# Design review: a helical minibinder against a Spirosomataceae HEPN domain-containing protein

The starting design was a 79-residue minibinder that laid its third helix along a largely helical face of the target, a HEPN domain-containing protein from Spirosomataceae. All structures and binding effects here were computed, and experiments would be needed to confirm them.

Target sequence: MLIAVEGWNSAANRLYYASFYMVVALMAQEGIKISSHSGAKQMLGQHYVNTGRLDSWVSKVYGRLFNARQDGDYGDFEQFEAQEILPLLEQTEQFIAAVRQLLPE

Starting design: MKRLPKEEKEELLRAIERFRENPPSDPETEDDFMAAHESLIFDFSPEDVKEVATLAEAIFESAKRLAAAFRELAERRRQ

Predicted complex (target, then binder):
């Protein structure tokens, strides 16, 4: 329907969920259970970033998406929406591409 | 007694598809879905993993469309 009327907060939420389910896919192929959103962040760092299988920027992007979803700063986004969300969209695309290289075709 | 992994995997995939079409407006609802579906992440086949990743990419594409529409709306306000 009217996809666009929810604003930058909805975009940030979708960017986070896209990245979260990519992490779910990574953990599923290794049989690692995720019990919370914080657990997903921890497992990504522990099993992929700290081991060198993914670069540290991957964890940094995921953390930014995680915080954008949870922080009460959503009310302040109107002042910096394009400056914050558009770069985050680009970083999320790079995140997805990096994770995709570790998943089956 | 063993669980029915196919039904549990299908429930997870359906939940991901719901996020793509109707993104949740309430973070508590999102956490409830995760708690209900965390036990489904075992015995995934490579095909299941591919399907989860494909749905995640579809969610990303919806975010791109939303951001583009919002950018257009913001440009109109400046006029």
């Amino acid at each position: 329907m009217l996809i666009a009327v929810e604003g930058w907060n909805s975009a940030a939420n979708r960017l986070y969920y896209a990245s979260f389910y990519m992490v779910v896919a990574l953990m599923a192929q290794e049989g690692i259970k995720i019990s919370s959103h914080s657990g997903a962040k921890q497992m990504l760092g522990q099993h992929y970033v700290n081991t060198g299988r993914l670069d540290s920027w991957v964890s940094k992007v995921y953390g930014r998406l995680f915080n954008a979803r949870q922080d009460g700063d959503y009310g302040d986004f109107e002042q910096f929406e394009a400056q914050e969300i558009l770069p985050l969209l680009e970083q999320t695309e790079q995140f997805i591409a990096a994770v995709r290289q570790l998943l089956p075709e | 007694m063993k669980r029915l992994p196919k039904e549990e995997k299908e429930e997870l995939l359906r939940a991901i598809e719901r996020f793509r079409e109707n993104p949740p407006s309430d973070p508590e609802t999102e956490d409830d879905f995760m708690a209900a579906h965390e036990s489904l992440i075992f015995d995934f086949s490579p095909e299941d993993v591919k399907e989860v990743a494909t749905l995640a990419e579809a969610i990303f594409e919806s975010a791109k469309r939303l951001a583009a529409a919002f950018r257009e709306l913001a440009e109109r306000r400046r006029q």

On helix 3, binder F60 sat among target L15, L89, T92, E93 and I96, binder A63 lay against target R14 and L15, and binder E57 formed a salt bridge with target R100. Helices 1 and 2 reached the target's aromatic Y17, F20 and Y21. Each candidate below edited the running best binder.

## Candidate 1: P24L, K50R

Once P to L at position 24 and K to R at position 50 were made, the predicted interaction was preserved. Loop position 24 lost its backbone hydrogen bond to target N13. Binder R50 left target P104 but hydrogen-bonded to the backbone of target E105, and the pose shifted. The starting design remained the running best.

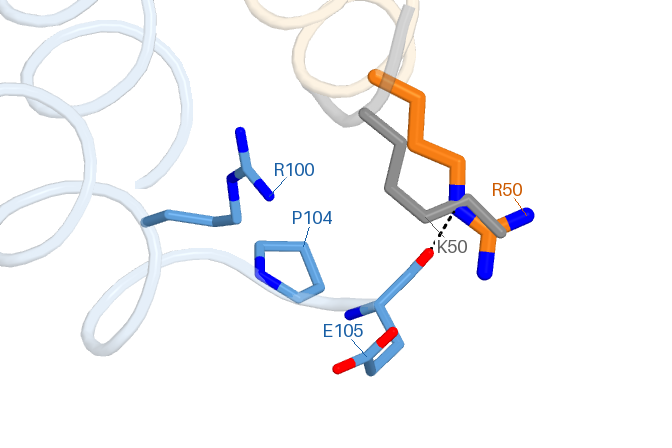
K to R at position 50, with the old side chain gray, the new one orange, and target R100, P104 and E105 blue. These views use one predicted model apiece and draw its polar contacts as dashes; some don't hold up in repeat predictions, and the text doesn't count them.

## Candidate 2: E30Q, F44M, F60V

This candidate modeled E to Q at position 30, F to M at position 44 and F to V at position 60, and it appeared to impair binding. Binder Q30 added a hydrogen bond to target N13, and loop position 44 stayed marginal. Binder V60 reached only target I96, suggesting that valine was too short for the patch the ring had covered. The edits were dropped.

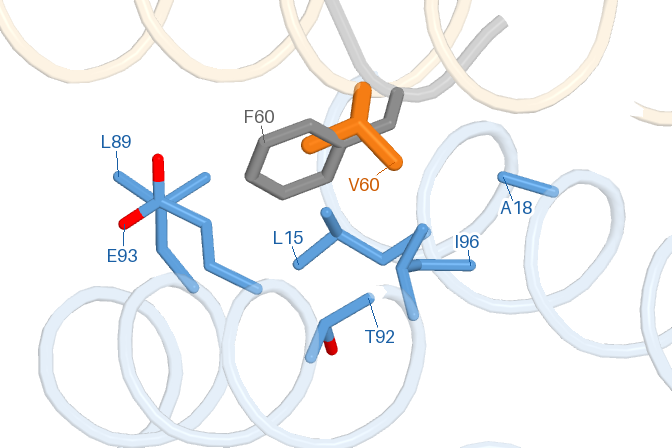
F to V at position 60, with target L15, L89 and I96.

## Candidate 3: I16Y, S62Y

With I to Y at position 16 and S to Y at position 62, binding was expected to stay level. In a shifted pose, position 16 on helix 1 lost target Y21, while position 62 traded its hydrogen bond to target R14 for packing. Neither edit was kept.

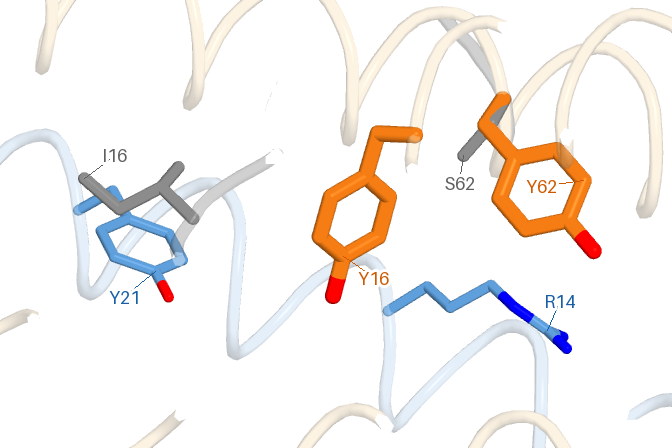
S to Y at position 62 and I to Y at position 16, with target R14 and Y21.

## Candidate 4: P24K, D31F, H37A

For P to K at position 24, D to F at position 31 and H to A at position 37, the computed outcome was positive for binding. Binder K24 and F31 made no lasting contact. Position 37 on helix 2, previously unengaged, now nestled against target Y17, F20 and Y21, with backbone hydrogen bonds to target Y21 and H37.

Alanine may have let the helix approach these rings more closely, although no edit was isolated. The pose shifted, and binder D26 and E28 formed salt bridges with target R14. All three edits were carried forward.

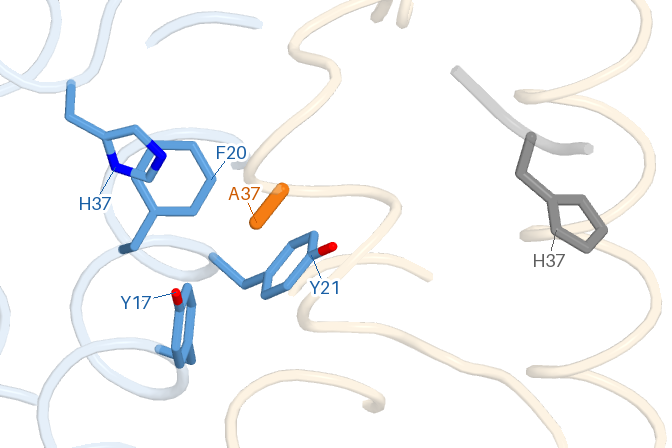
H to A at position 37, with the old binder laid onto the new pose beside target Y17, F20, Y21 and H37.

## Candidate 5: F33Q, A37V, A63L

Once F to Q at position 33, A to V at position 37 and A to L at position 63 were made, the predicted interaction was severely undermined. No reliable pose emerged, so the new contacts were unknown. Both alanines had lain directly against the target, making crowding a plausible cause. The edits were discarded.

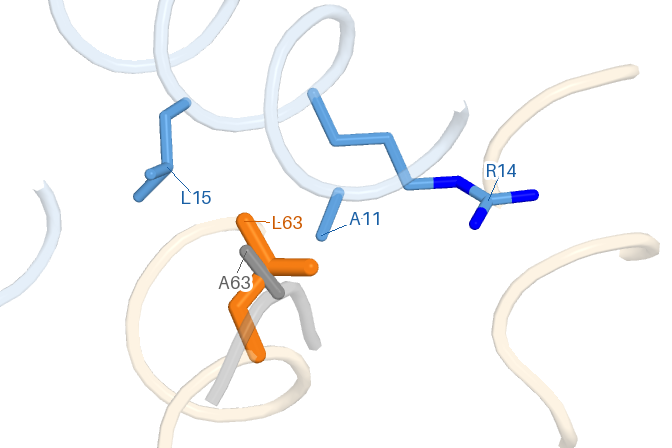
A to L at position 63, with target A11, R14 and L15.

## Candidate 6: F33Y, V52E

Modeled here were F to Y at position 33 and V to E at position 52, which appeared to impair binding greatly. The binder could not be placed with confidence. Its F33 had touched target Y17 and Y21, and its V52 target Y21, V24 and A25. Burying a carboxylate on that nonpolar surface was probably costly. Neither edit was kept.

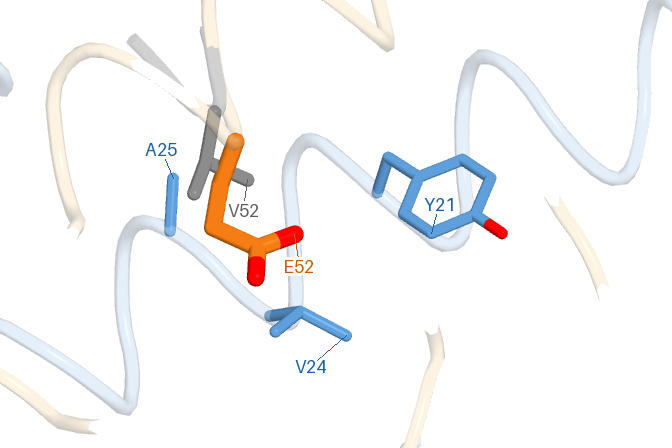
V to E at position 52, with target Y21, V24 and A25.

## Candidate 7: A35F, A67V, F70E

With A to F at position 35, A to V at position 67 and F to E at position 70, binding was expected to match the running best. Binder F35 stayed unengaged, while V67 firmed up a faint contact with target W8. Position 70 lost target I3 and A4 but held G7 and W8, so its ring seemed dispensable. The running best stood.

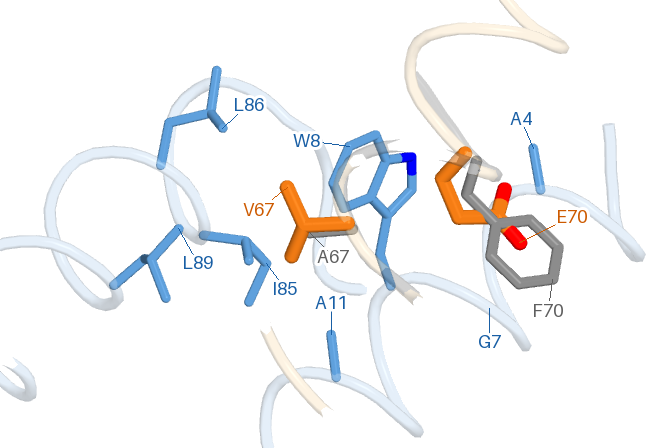
F to E at position 70 and A to V at position 67, with target A4, G7 and W8.

## Candidate 8: L12F, F70E

For L to F at position 12 and F to E at position 70, the computed outcome was flat. Binder F12 made a new contact from helix 1 to target Y21, and binder E70 again held only target G7 and W8. The pair was not adopted.

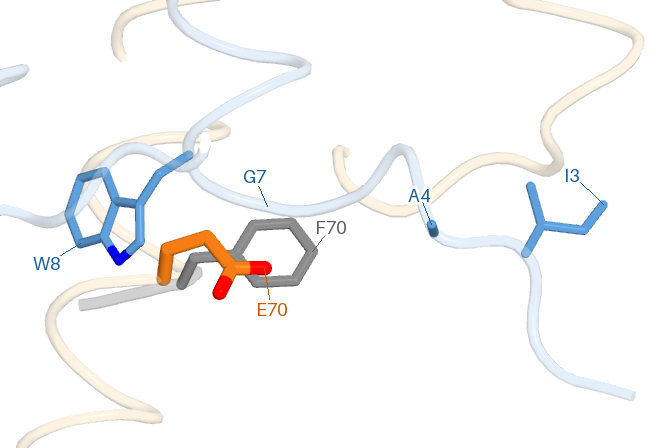
F to E at position 70, with target I3, A4, G7 and W8.

## Candidate 9: M34K, K50Y, R71M

Once M to K at position 34, K to Y at position 50 and R to M at position 71 were made, the predicted interaction was preserved. Binder K34 kept target Y17 and added a hydrogen bond to target N13. Position 71, formerly marginal, settled against target A82 and L86, but position 50 lost its packing with target P104 and E105. Gains and losses may have canceled, and nothing was carried forward.

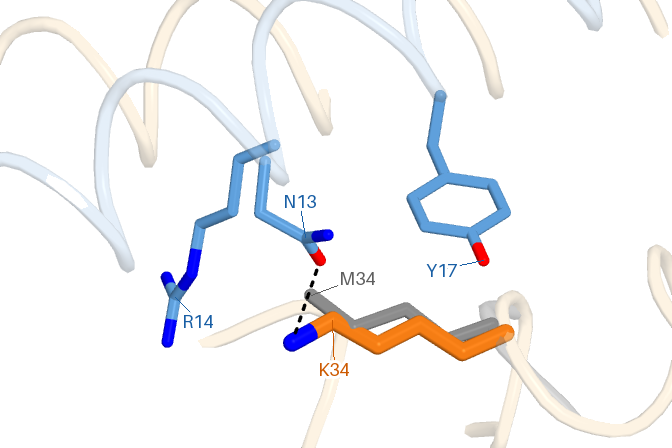
M to K at position 34, with target N13, R14 and Y17.

## Candidate 10: P46D, A67N

This candidate modeled P to D at position 46 and A to N at position 67, and it appeared to impair binding severely. Position 46 stayed at the fringe. Where binder A67 had only grazed the surface, N67 pressed against target I85 and L89, whose hydrocarbon side chains could offer its amide no hydrogen bonds. That mismatch may have contributed, and both edits were dropped.

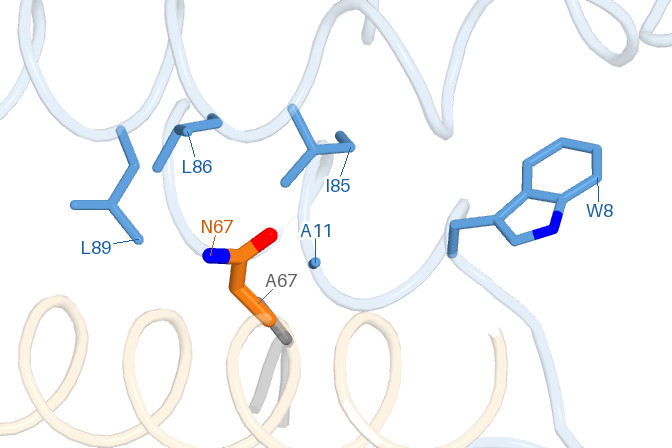
A to N at position 67, with target W8, I85 and L89.

## Candidate 11: P46M, K64Y

With P to M at position 46 and K to Y at position 64, binding was expected to decrease sharply. Binder M46 remained peripheral and Y64 touched target L89 as the lysine had, so these contacts did not explain the drop. Both replacements of binder P46 had now accompanied large losses, hinting that proline shaped the start of helix 3. The running best was unchanged.

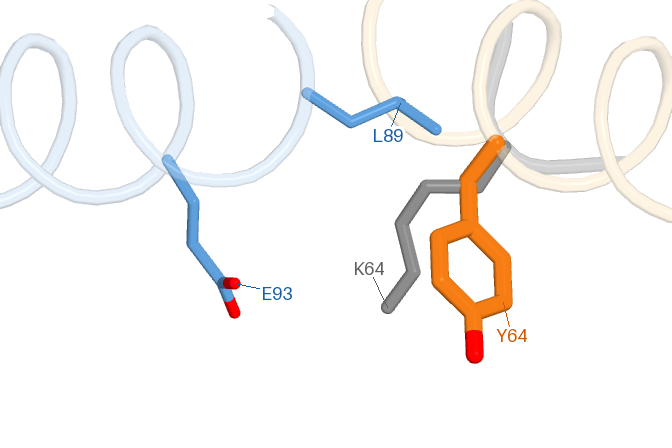
K to Y at position 64, with target L89 and E93.

## Candidate 12: F33A, R71E

For F to A at position 33 and R to E at position 71, the computed outcome was flat. Position 33 gave up target Y17 and Y21, while position 71 still only brushed target W8 and L86. New links from binder E30 to target R14 and binder E38 to target Y21 may have compensated. Neither edit was kept.

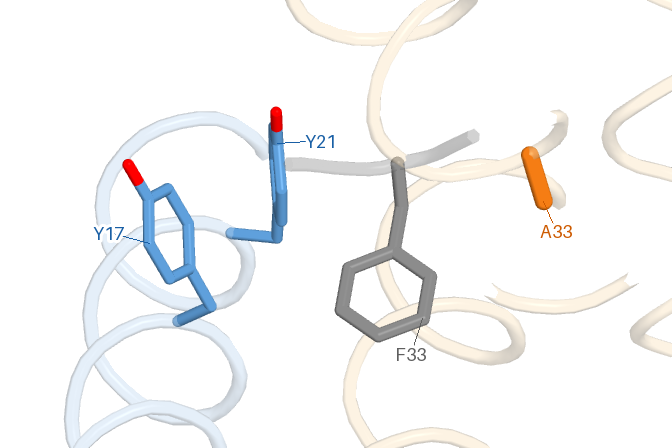
F to A at position 33, with target Y17 and Y21.

## Candidate 13: L40Q, A63W, F70Y

Once L to Q at position 40, A to W at position 63 and F to Y at position 70 were made, the predicted interaction was undermined. Loop position 40 lost target F20, S35 and S36, and binder Y70 held only target W8. Binder W63 added target A11, I85 and L89, with a hydrogen bond to the A11 backbone. Its bulk or the lost loop packing may have outweighed those gains, and the set was dropped.

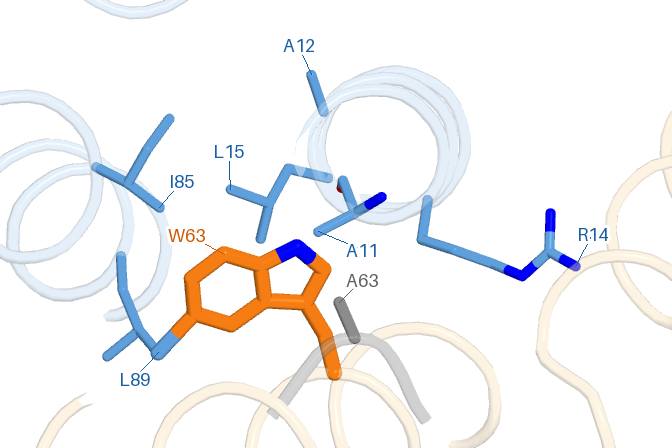
A to W at position 63, with target A11, R14, L15, I85 and L89.

## Candidate 14: A37L, A63V

Modeled here were A to L at position 37 and A to V at position 63, which appeared to impair binding. Binder L37 kept target Y21 but lost target Y17, F20 and H37, while binder V63 added target A11 and L89. Larger side chains may have disturbed the close fit at either site. Both alanines stayed.

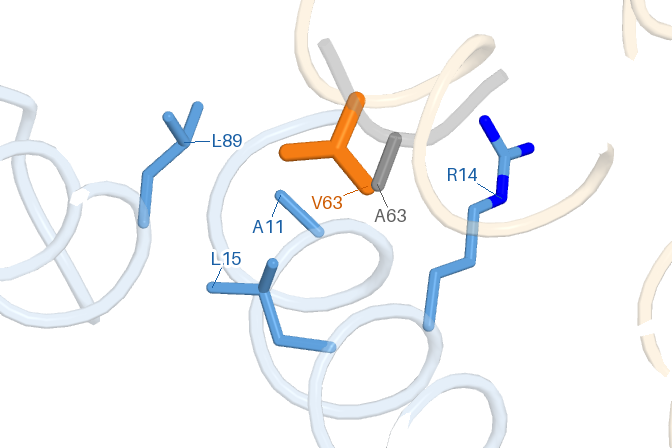
A to V at position 63, with target A11, R14, L15 and L89.

## Candidate 15: K50R, A63R

With K to R at position 50 and A to R at position 63, binding was expected to decrease steeply. Binder R50 kept only target E105. Binder R63 lost target L15 and put its positive charge beside target R14. Because R50 had been tolerated in candidate 1, bulk and repulsion at position 63 seemed the likelier cause. The pair was discarded.

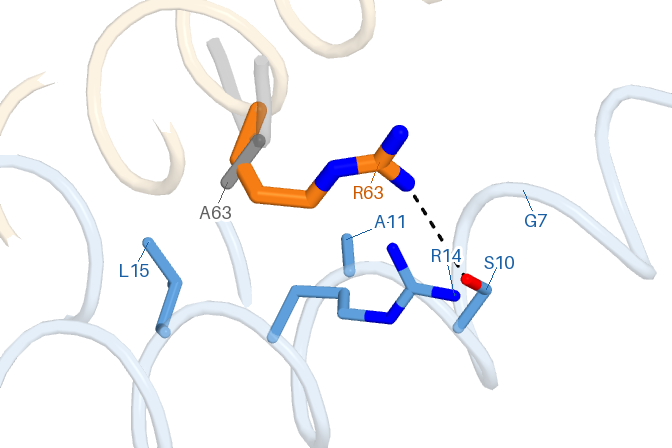
A to R at position 63, with target A11, R14 and L15.

## Candidate 16: F70E, A74E

For F to E at position 70 and A to E at position 74, the computed outcome was positive for binding. Binder E70 retained target G7 and W8, while position 74, previously out of contact, now lay against target W8 and hydrogen-bonded to it. A carboxylate suits the indole NH, and earlier E70 candidates had been level, so E74 probably helped, though it was never tried alone. The salt bridges from binder D26 and E28 to target R14 disappeared, suggesting they were not essential. Both edits were carried forward.

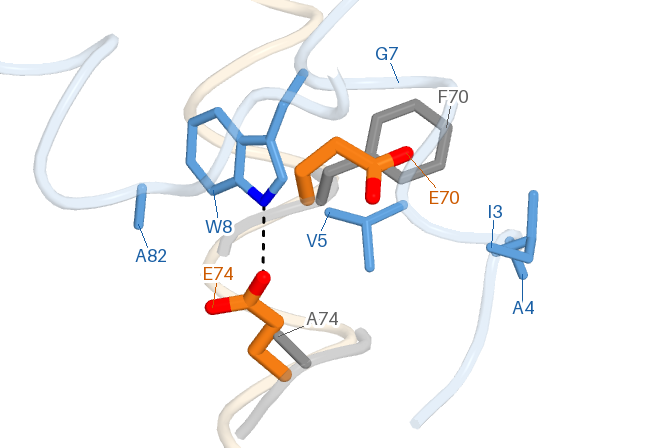
F to E at position 70 and A to E at position 74, with target G7 and W8.

## Candidate 17: L73E, E75R

Once L to E at position 73 and E to R at position 75 were made, the predicted interaction was strengthened. Neither position, near the end of helix 3, steadily touched the target before or after, so their contacts offered no explanation. Elsewhere, binder L12 came to rest on target Y21. Both edits were kept.

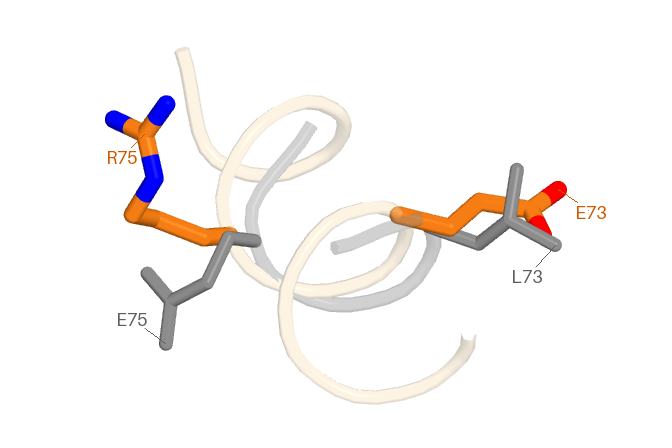
L to E at position 73 and E to R at position 75, with no target residue close enough to be drawn.

## The final design

Candidate 17 was the overall best and was predicted to bind far better than the start. It carried K24, F31, A37, E70, E73, E74 and R75, and its interface was modeled with confidence.

Final design: MKRLPKEEKEELLRAIERFRENPKSDPETEFDFMAAAESLIFDFSPEDVKEVATLAEAIFESAKRLAAAEREEERRRRQ

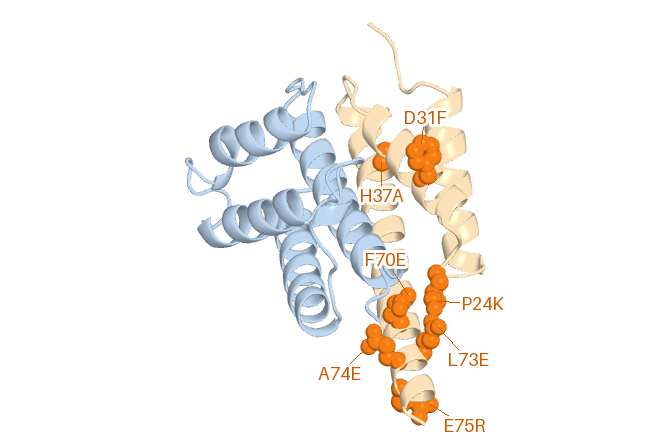
The final complex, with the target pale blue, the binder pale orange, and side chains that differ from the start as orange spheres.

## What this target wants from a binder

The predictions favored a mostly nonpolar face on binder helix 3: valine at position 52 against target Y21, V24 and A25, a large ring at position 60 among target L15, L89 and I96, and alanine at position 63 against target R14 and L15. On helix 2, they favored alanine at position 37, close to target Y17 and Y21.

Polar pairs surrounded this core in the final model. Binder E30, E38, E57 and K64 formed salt bridges with target R14, R69, R100 and E93, respectively, and glutamate at position 74 hydrogen-bonded to target W8.

Because edits always came in groups, the cautions remain inferences. The predictions disfavored enlarging binder A37 or A63, placing positive charge at position 63 beside target R14, shrinking binder F60, and replacing binder P46. They also disfavored a carboxylate at position 52 or an amide at position 67, where those groups would face nonpolar target side chains.